The target is a sigma-70 family RNA polymerase sigma factor from Actinomycetes.

Target sequence: MTSPATTRVRPSDSDLDAQSPAADLVRVYLNGIGRTALLTAADEVELAKRIEAGLYAQHLLETSKRLSAAKKKDLAILVRDGQAARQHLLEANLRLVVSLAKRYTGRGMPLLDLIQEGNLGLIRAMEKFDYTKGFKFSTYATWWIRQAITRGMADQSRT

Starting nanobody, numbered sequentially along the chain: DVQLVESGGGLVQAGGSLRLSCAASGFTLSDNPVMWGRQAPGKGREWVSSIIEELDIAYYASSVKGRFTISRDNAKNTLYLQMNNLKPEDTALYYCVKYEPHGGEMVTVWGQGTQVTVSS

In silico complex, binder last:
């Protein structure tokens, strides 16, 4: 006999939402991003210089036909330092990504997915940023982060 | 059409104050990063200040920190720069600056500027 379910409460739905592994992951991520200090403009310029030097060193390692062992070692040091600087720039701007992503919650994409789309935008901003123009990276990055989030939501809605 | 209209410049004595305004049209300040820049005579363009509303944070060039205050009024779609304790080295054309997409790239768009002249 099928009974009407208009008054039935499904306790498992609420419990499943509260026990979501994605909610735990978001909480851990949000707790972690507050540890990295916001960058000054001078900090951004230093990191950008180290990133560019690392990218150029990587290019030389990939395209040069003859490099001495000493030169290869020096170039590898620059590559690793540039990668550390890149990671630092990304980590220092994660608060910006989260703050922007929060504006798009409630539209069918979970916050963690919005943050992931925003992180792609942050990476693109870092690739395009020209520190020699004197502008603040975080201000520049805002446009790229928003574009990535809105594009990601449009792509998700097609599935 | 995108427009940035700066106003509030003028001649002022050292130690004085001015408040600059940037009226934006054709876009919303809350959706687009806008900032203040300046160009002193015979020098290149210089970033002055940005505000990131989402972080509730304002950033300043070291030469103006503690003296200038950026703010915005989203209802009026207007960006402000309060300039206190002005120095002769603050003499410049002051601009609103916006990033704009162009062919898959980001370019800066600058208004006509408002002249600030600080006499010693």
């Amino acid at each position: 006999m099928t009974s009407p379910a208009t008054t039935r409460v499904r306790p498992s739905d609420s419990d499943l939402d509260a026990q979501s592994p994605a909610a735990d992951l978001v909480r851990v991520y949000l707790n972690g991003i507050g540890r990295t200090a916001l960058l000054t403009a001078a900090d951004e310029v230093e990191l950008a210089k180290r990133i560019e030097a690392g990218l150029y060193a990587q290019h030389l390692l990939e395209t040069s036909k003859r490099l001495s062992a000493a030169k290869k070692k020096d170039l590898a040091i620059l590559v690793r330092d540039g990668q550390a600087a890149r990671q630092h720039l990304l980590e220092a701007n994660l608060r910006l990504v989260v703050s922007l992503a929060k504006r798009y919650t409630g539209r069918g994409m979970p916050l963690l997915d919005l943050i992931q789309e925003g992180n792609l935008g942050l990476i693109r901003a870092m690739e395009k940023f020209d520190y020699t123009k004197g502008f603040k990276f975080s201000t520049y990055a805002t446009w790229w982060i928003r574009q990535a989030i809105t594009r990601g939501m449009a792509d998700q809605s097609r599935t | 059409d995108v427009q940035l209209v700066e106003s509030g410049g003028g001649l002022v004595q050292a130690g004085g104050s001015l408040r600059l305004s940037c009226a934006a049209s054709g876009f919303t300040l809350s959706d687009n990063p806008v900032m203040w820049g300046r160009q002193a005579p015979g020098k290149g363009r210089e970033w002055v200040s940005s505000i990131i509303e989402e972080l509730d944070i304002a950033y300043y060039a070291s030469s103006v920190k503690g003296r200038f205050t950026i703010s915005r009024d989203n209802a009026k779609n207007t960006l402000y720069l309060q300039m206190n304790n002005l120095k002769p080295e603050d003499t410049a054309l002051y601009y609103c600056v916006k990033y704009e997409p162009h062919g898959g790239e980001m370019v800066t768009v600058w208004g006509q500027g408002t002249q600030v002249t600080v006499s010693s």

All structures and binding effects described here were computed, not measured.

## Round 1: E54T

The binder's E54, in CDR2, lay against target S99, L100 and R103 and formed salt bridges with R103 and R146. For the E54T variant, predicted binding was essentially unchanged, and E54 stayed. Threonine gave up both salt bridges but hydrogen-bonded to target S99, which may have compensated.

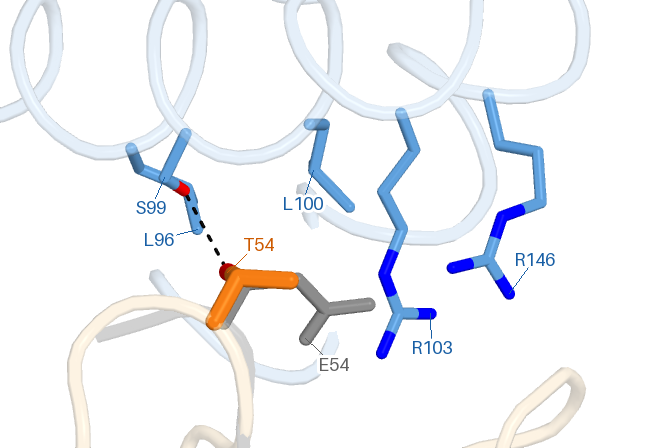
E54T near target S99, R103 and R146, with the old side chain gray, the new one orange and target residues blue. Each close-up shows one of several predicted models, with close polar atoms joined by dashes; a bond that most other predictions lack is treated as absent in the text.

## Round 2: S30P+I57Y

In CDR1, the backbone of S30 hydrogen-bonded to target R146, while I57 in CDR2 touched target L38. Carrying S30P+I57Y, the binder was predicted to bind worse than the working design. It could not be placed reliably, and either mutation might have been responsible.

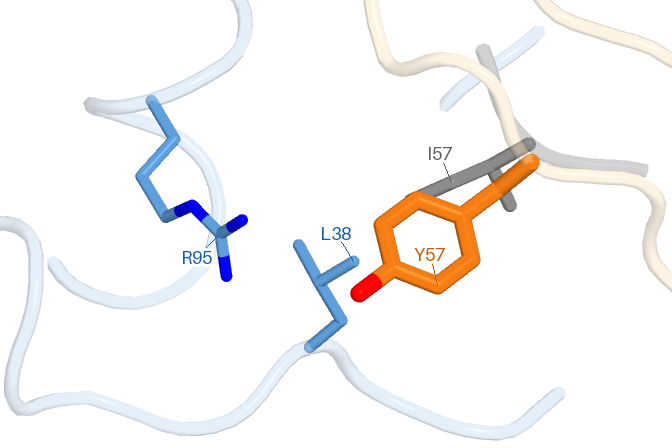
I57Y with target L38 and R95.

## Round 3: Y99I

Y99, in CDR3, rested against target F135 and Y140. Introducing Y99I brought a decline in predicted binding. No dependable model of the complex emerged, but isoleucine plausibly covers these two aromatic residues less well than a ring does.

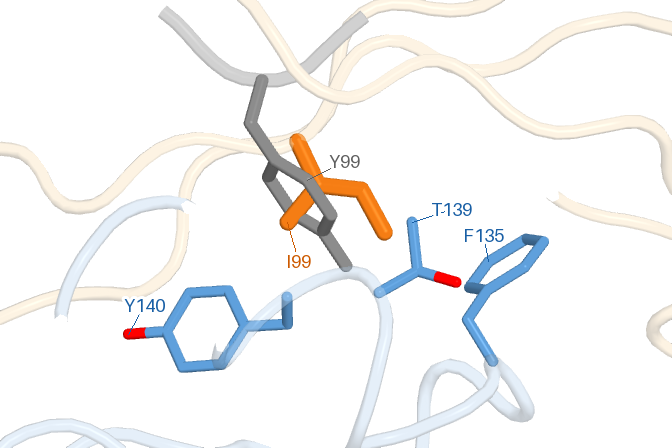
Y99I with target F135, T139 and Y140.

## Round 4: I57F+Y59F

The CDR2 residues I57 and Y59 contacted target L38 and K136, respectively. With both changed to phenylalanine, the binder was expected to bind far worse. Its placement was uncertain, and the extra bulk at 57 could not be separated from the missing hydroxyl at 59.

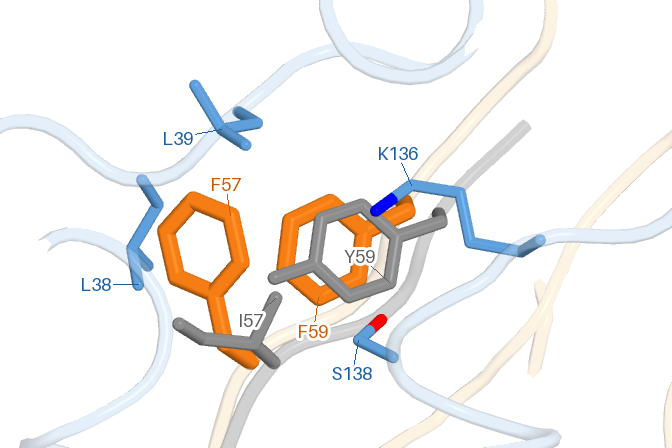
I57F+Y59F with target L38, L39, K136 and S138.

## Round 5: Y99R

Arginine replaced the binder's Y99, the ring against target F135 and Y140. For this variant, computed binding deteriorated sharply, leaving no trustworthy geometry. Taken with Y99I, this suggested that the patch prefers an aromatic partner to an aliphatic or charged one.

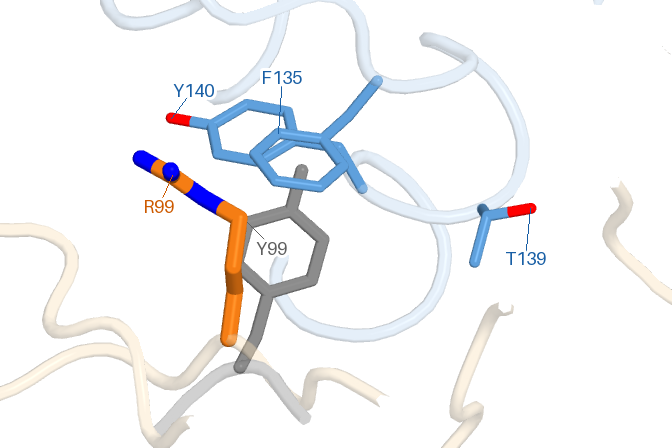
Y99R with target F135, T139 and Y140.

## Round 6: S50D

S50, in CDR2, sat against target T139 and hydrogen-bonded to it. Carrying S50D, the binder was predicted to bind much like the working design, which kept its serine. Aspartate preserved the hydrogen bond and touched target K136, so another short polar residue seemed acceptable.

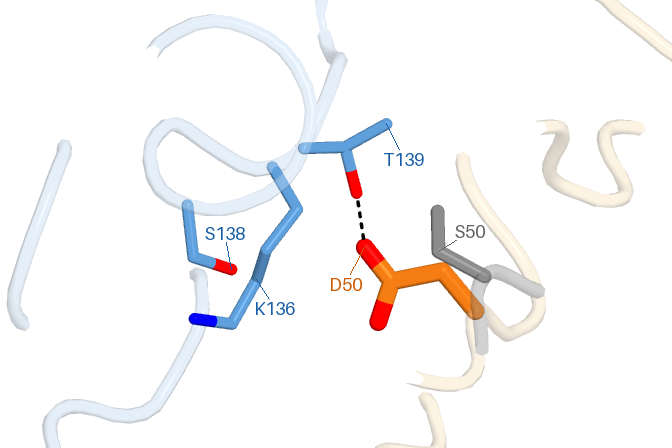
S50D with target K136, S138 and T139.

## Round 7: P33V

P33, in CDR1, leaned on target T139 and W143. Introducing P33V improved predicted binding, and the mutation entered the working design.

Valine contacted target T142 and W143. Binder I52, L55 and Y99 picked up target L96, S99 and T139, respectively, while framework W110 left target F135. The branched side chain, or release from proline's backbone constraint, may have let the neighbouring loops settle against the target helices.

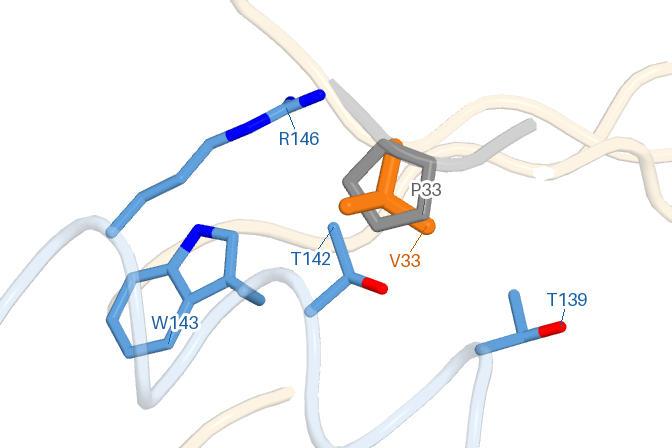
P33V with target T139, T142 and W143.

## Round 8: I57A

In the working design, the binder's I57 only grazed target L38. With I57A made, the binder was expected to bind better, and alanine was carried forward. It too only brushed L38, and binder L55 lost its contact with target S99, so the contacts did not explain the gain.

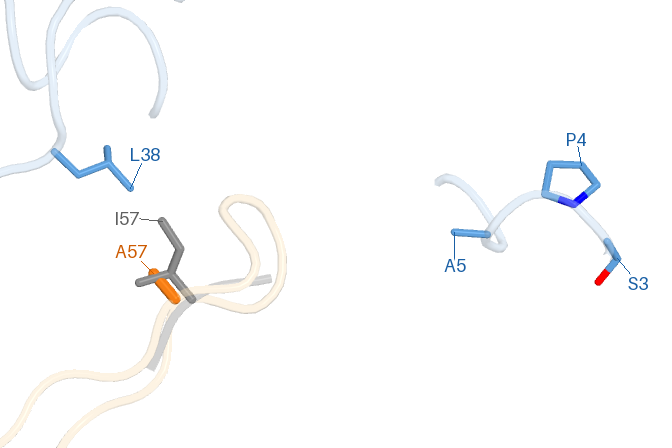
I57A with target S3, P4, A5 and L38.

## Round 9: Y59V

The binder's Y59 lay against target K136. For the Y59V variant, predicted binding fell steeply. Valine still reached K136, but binder I52 lost target L96, and binder E54 lost its backbone hydrogen bond with target S99. The larger tyrosine may help position CDR2 as a whole.

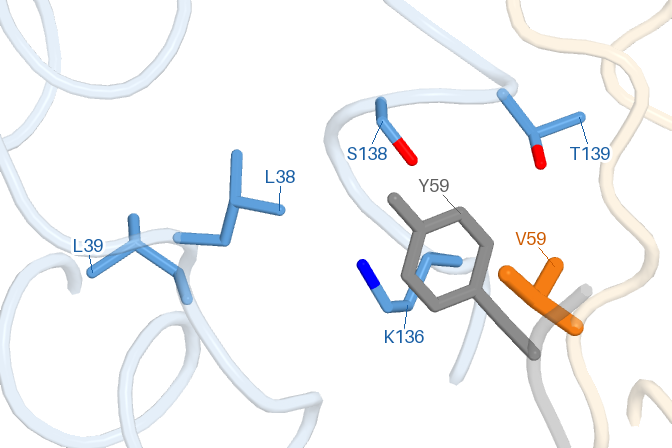
Y59V with target L38, K136 and S138.

## Round 10: A58R+M106P

A58, in CDR2, had no persistent target contact, whereas M106, in CDR3, met target Y140, W143 and W144. Carrying A58R+M106P, the binder was predicted to bind better, and both mutations joined the working design.

Proline kept all three aromatic partners, and R58 still had no stable partner on the target. Binder E105 gained contacts with target K128 and W144, and binder V33 with target T139. Proline may have stiffened CDR3 in a useful shape, although neither mutation was tested alone.

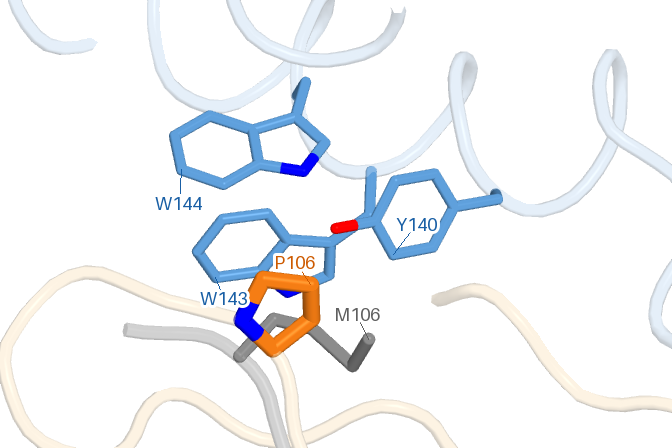
M106P with target Y140, W143 and W144.

## Round 11: D31E

D31, in CDR1, made a salt bridge with target R103 and a backbone hydrogen bond with target R146. Introducing D31E gave no real shift in computed binding, and it was not kept. Glutamate merely skimmed R146, and binder S30 lost its backbone bond to R103. Why these losses cost so little was unclear.

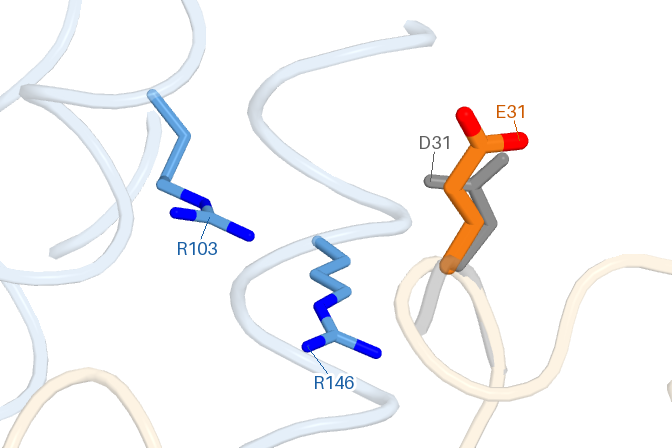
D31E with target R103 and R146.

## Round 12: S30E

The backbone of binder S30 hydrogen-bonded to target R103 and R146. With S30E made, the binder was expected to bind about equally well, so serine stayed. Glutamate retained both bonds and added a salt bridge to R103, whose benefit was perhaps offset by the cost of desolvating the charges.

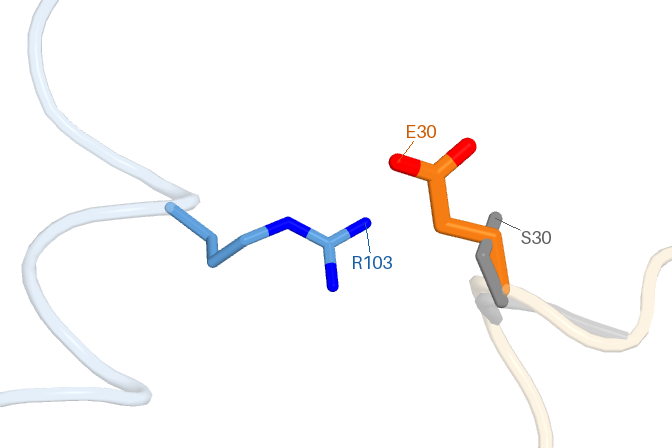
S30E with target R103.

## Round 13: S50Y+E54W

Binder S50 hydrogen-bonded to target T139, while binder E54 engaged target S99, L100, R103 and R146. For the S50Y+E54W variant, predicted binding deteriorated severely, and no reliable complex was obtained. Either large ring might have crowded a site that had tolerated a small polar replacement.

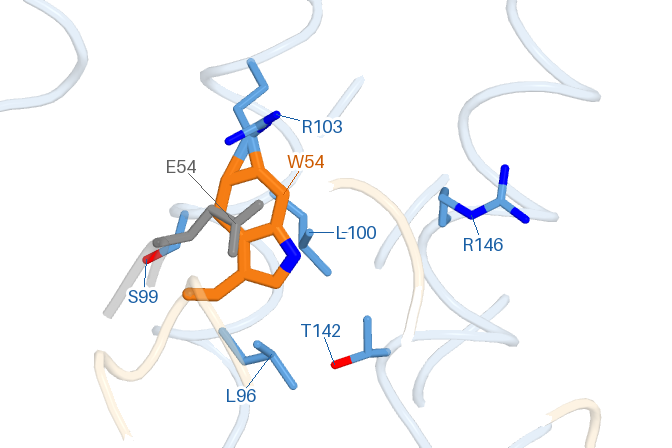
E54W with target S99, L100, R103 and R146.

## Round 14: S50M

Here the binder's S50, the partner of target T139, was changed alone. Carrying S50M, the binder was predicted to bind far worse than the working design and could not be positioned with confidence. Since aspartate had been tolerated, methionine was probably too long, too poor a hydrogen-bonding partner, or both.

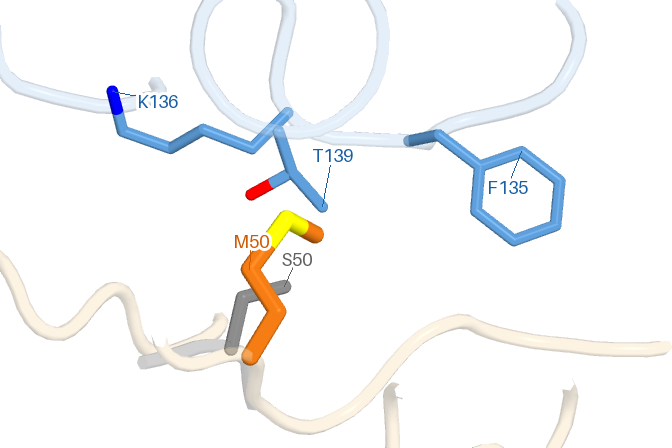
S50M laid onto the earlier design's pose, with target F135, K136 and T139.

## Round 15: S30Q

Binder S30 held target R103 and R146 through its backbone. Introducing S30Q left predicted binding about where it was, and the working design stood. Glutamine kept both bonds, as glutamate had, consistent with the main chain doing the work here.

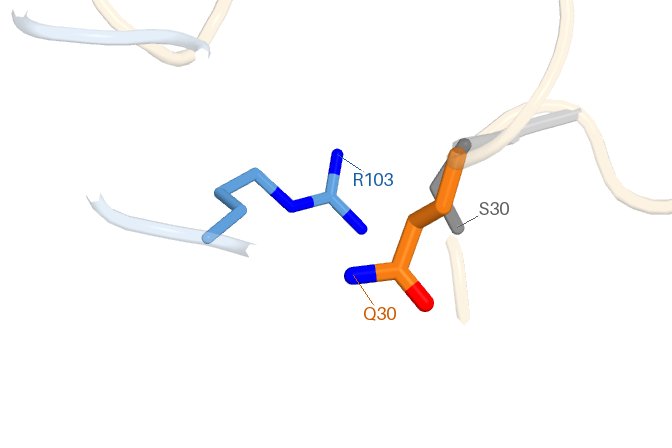
S30Q with target R103.

## The resulting design

The best design overall carried P33V+I57A+A58R+M106P. It was predicted to bind far better than the start, with a confidently modelled interface.

Final sequence: DVQLVESGGGLVQAGGSLRLSCAASGFTLSDNVVMWGRQAPGKGREWVSSIIEELDARYYASSVKGRFTISRDNAKNTLYLQMNNLKPEDTALYYCVKYEPHGGEPVTVWGQGTQVTVSS

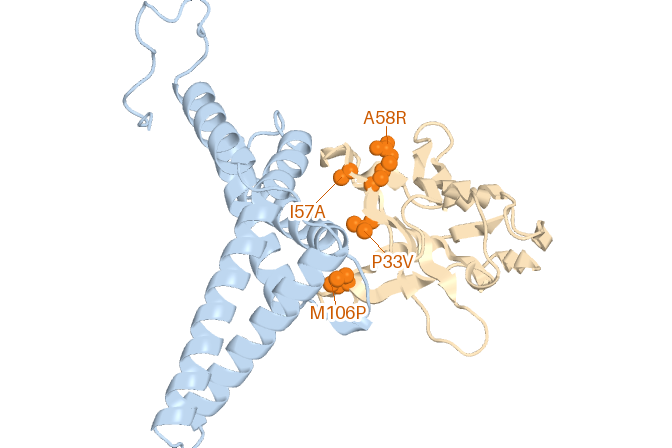
The whole final complex, with the target pale blue, the binder pale orange and side chains that differ from the start as orange spheres.

The predictions favor a binder that covers the target's aromatic surface at F135, Y140, W143 and W144. That meant valine at binder position 33, tyrosine at 99 and a nonpolar residue at 106, where proline arrived together with R58. Binder M35, W47 and T108 covered F135, and binder E105 formed a salt bridge with target K128, though none of these four was varied.

In CDR2, the models favor a short hydrogen-bonding residue at 50 for target T139, a small residue at 57 and tyrosine at 59 against target K136. Around target R103 and R146 they are more permissive: binder positions 30, 31 and 54 accepted polar substitutions, and adding or removing salt bridges changed little.

The changes to avoid, on these predictions, are removing the ring at binder position 59 or 99 and placing a long hydrophobic side chain at 50. Proline at 30 and aromatics at 50, 54 or 57 are also suspect, but were tried only in paired mutations.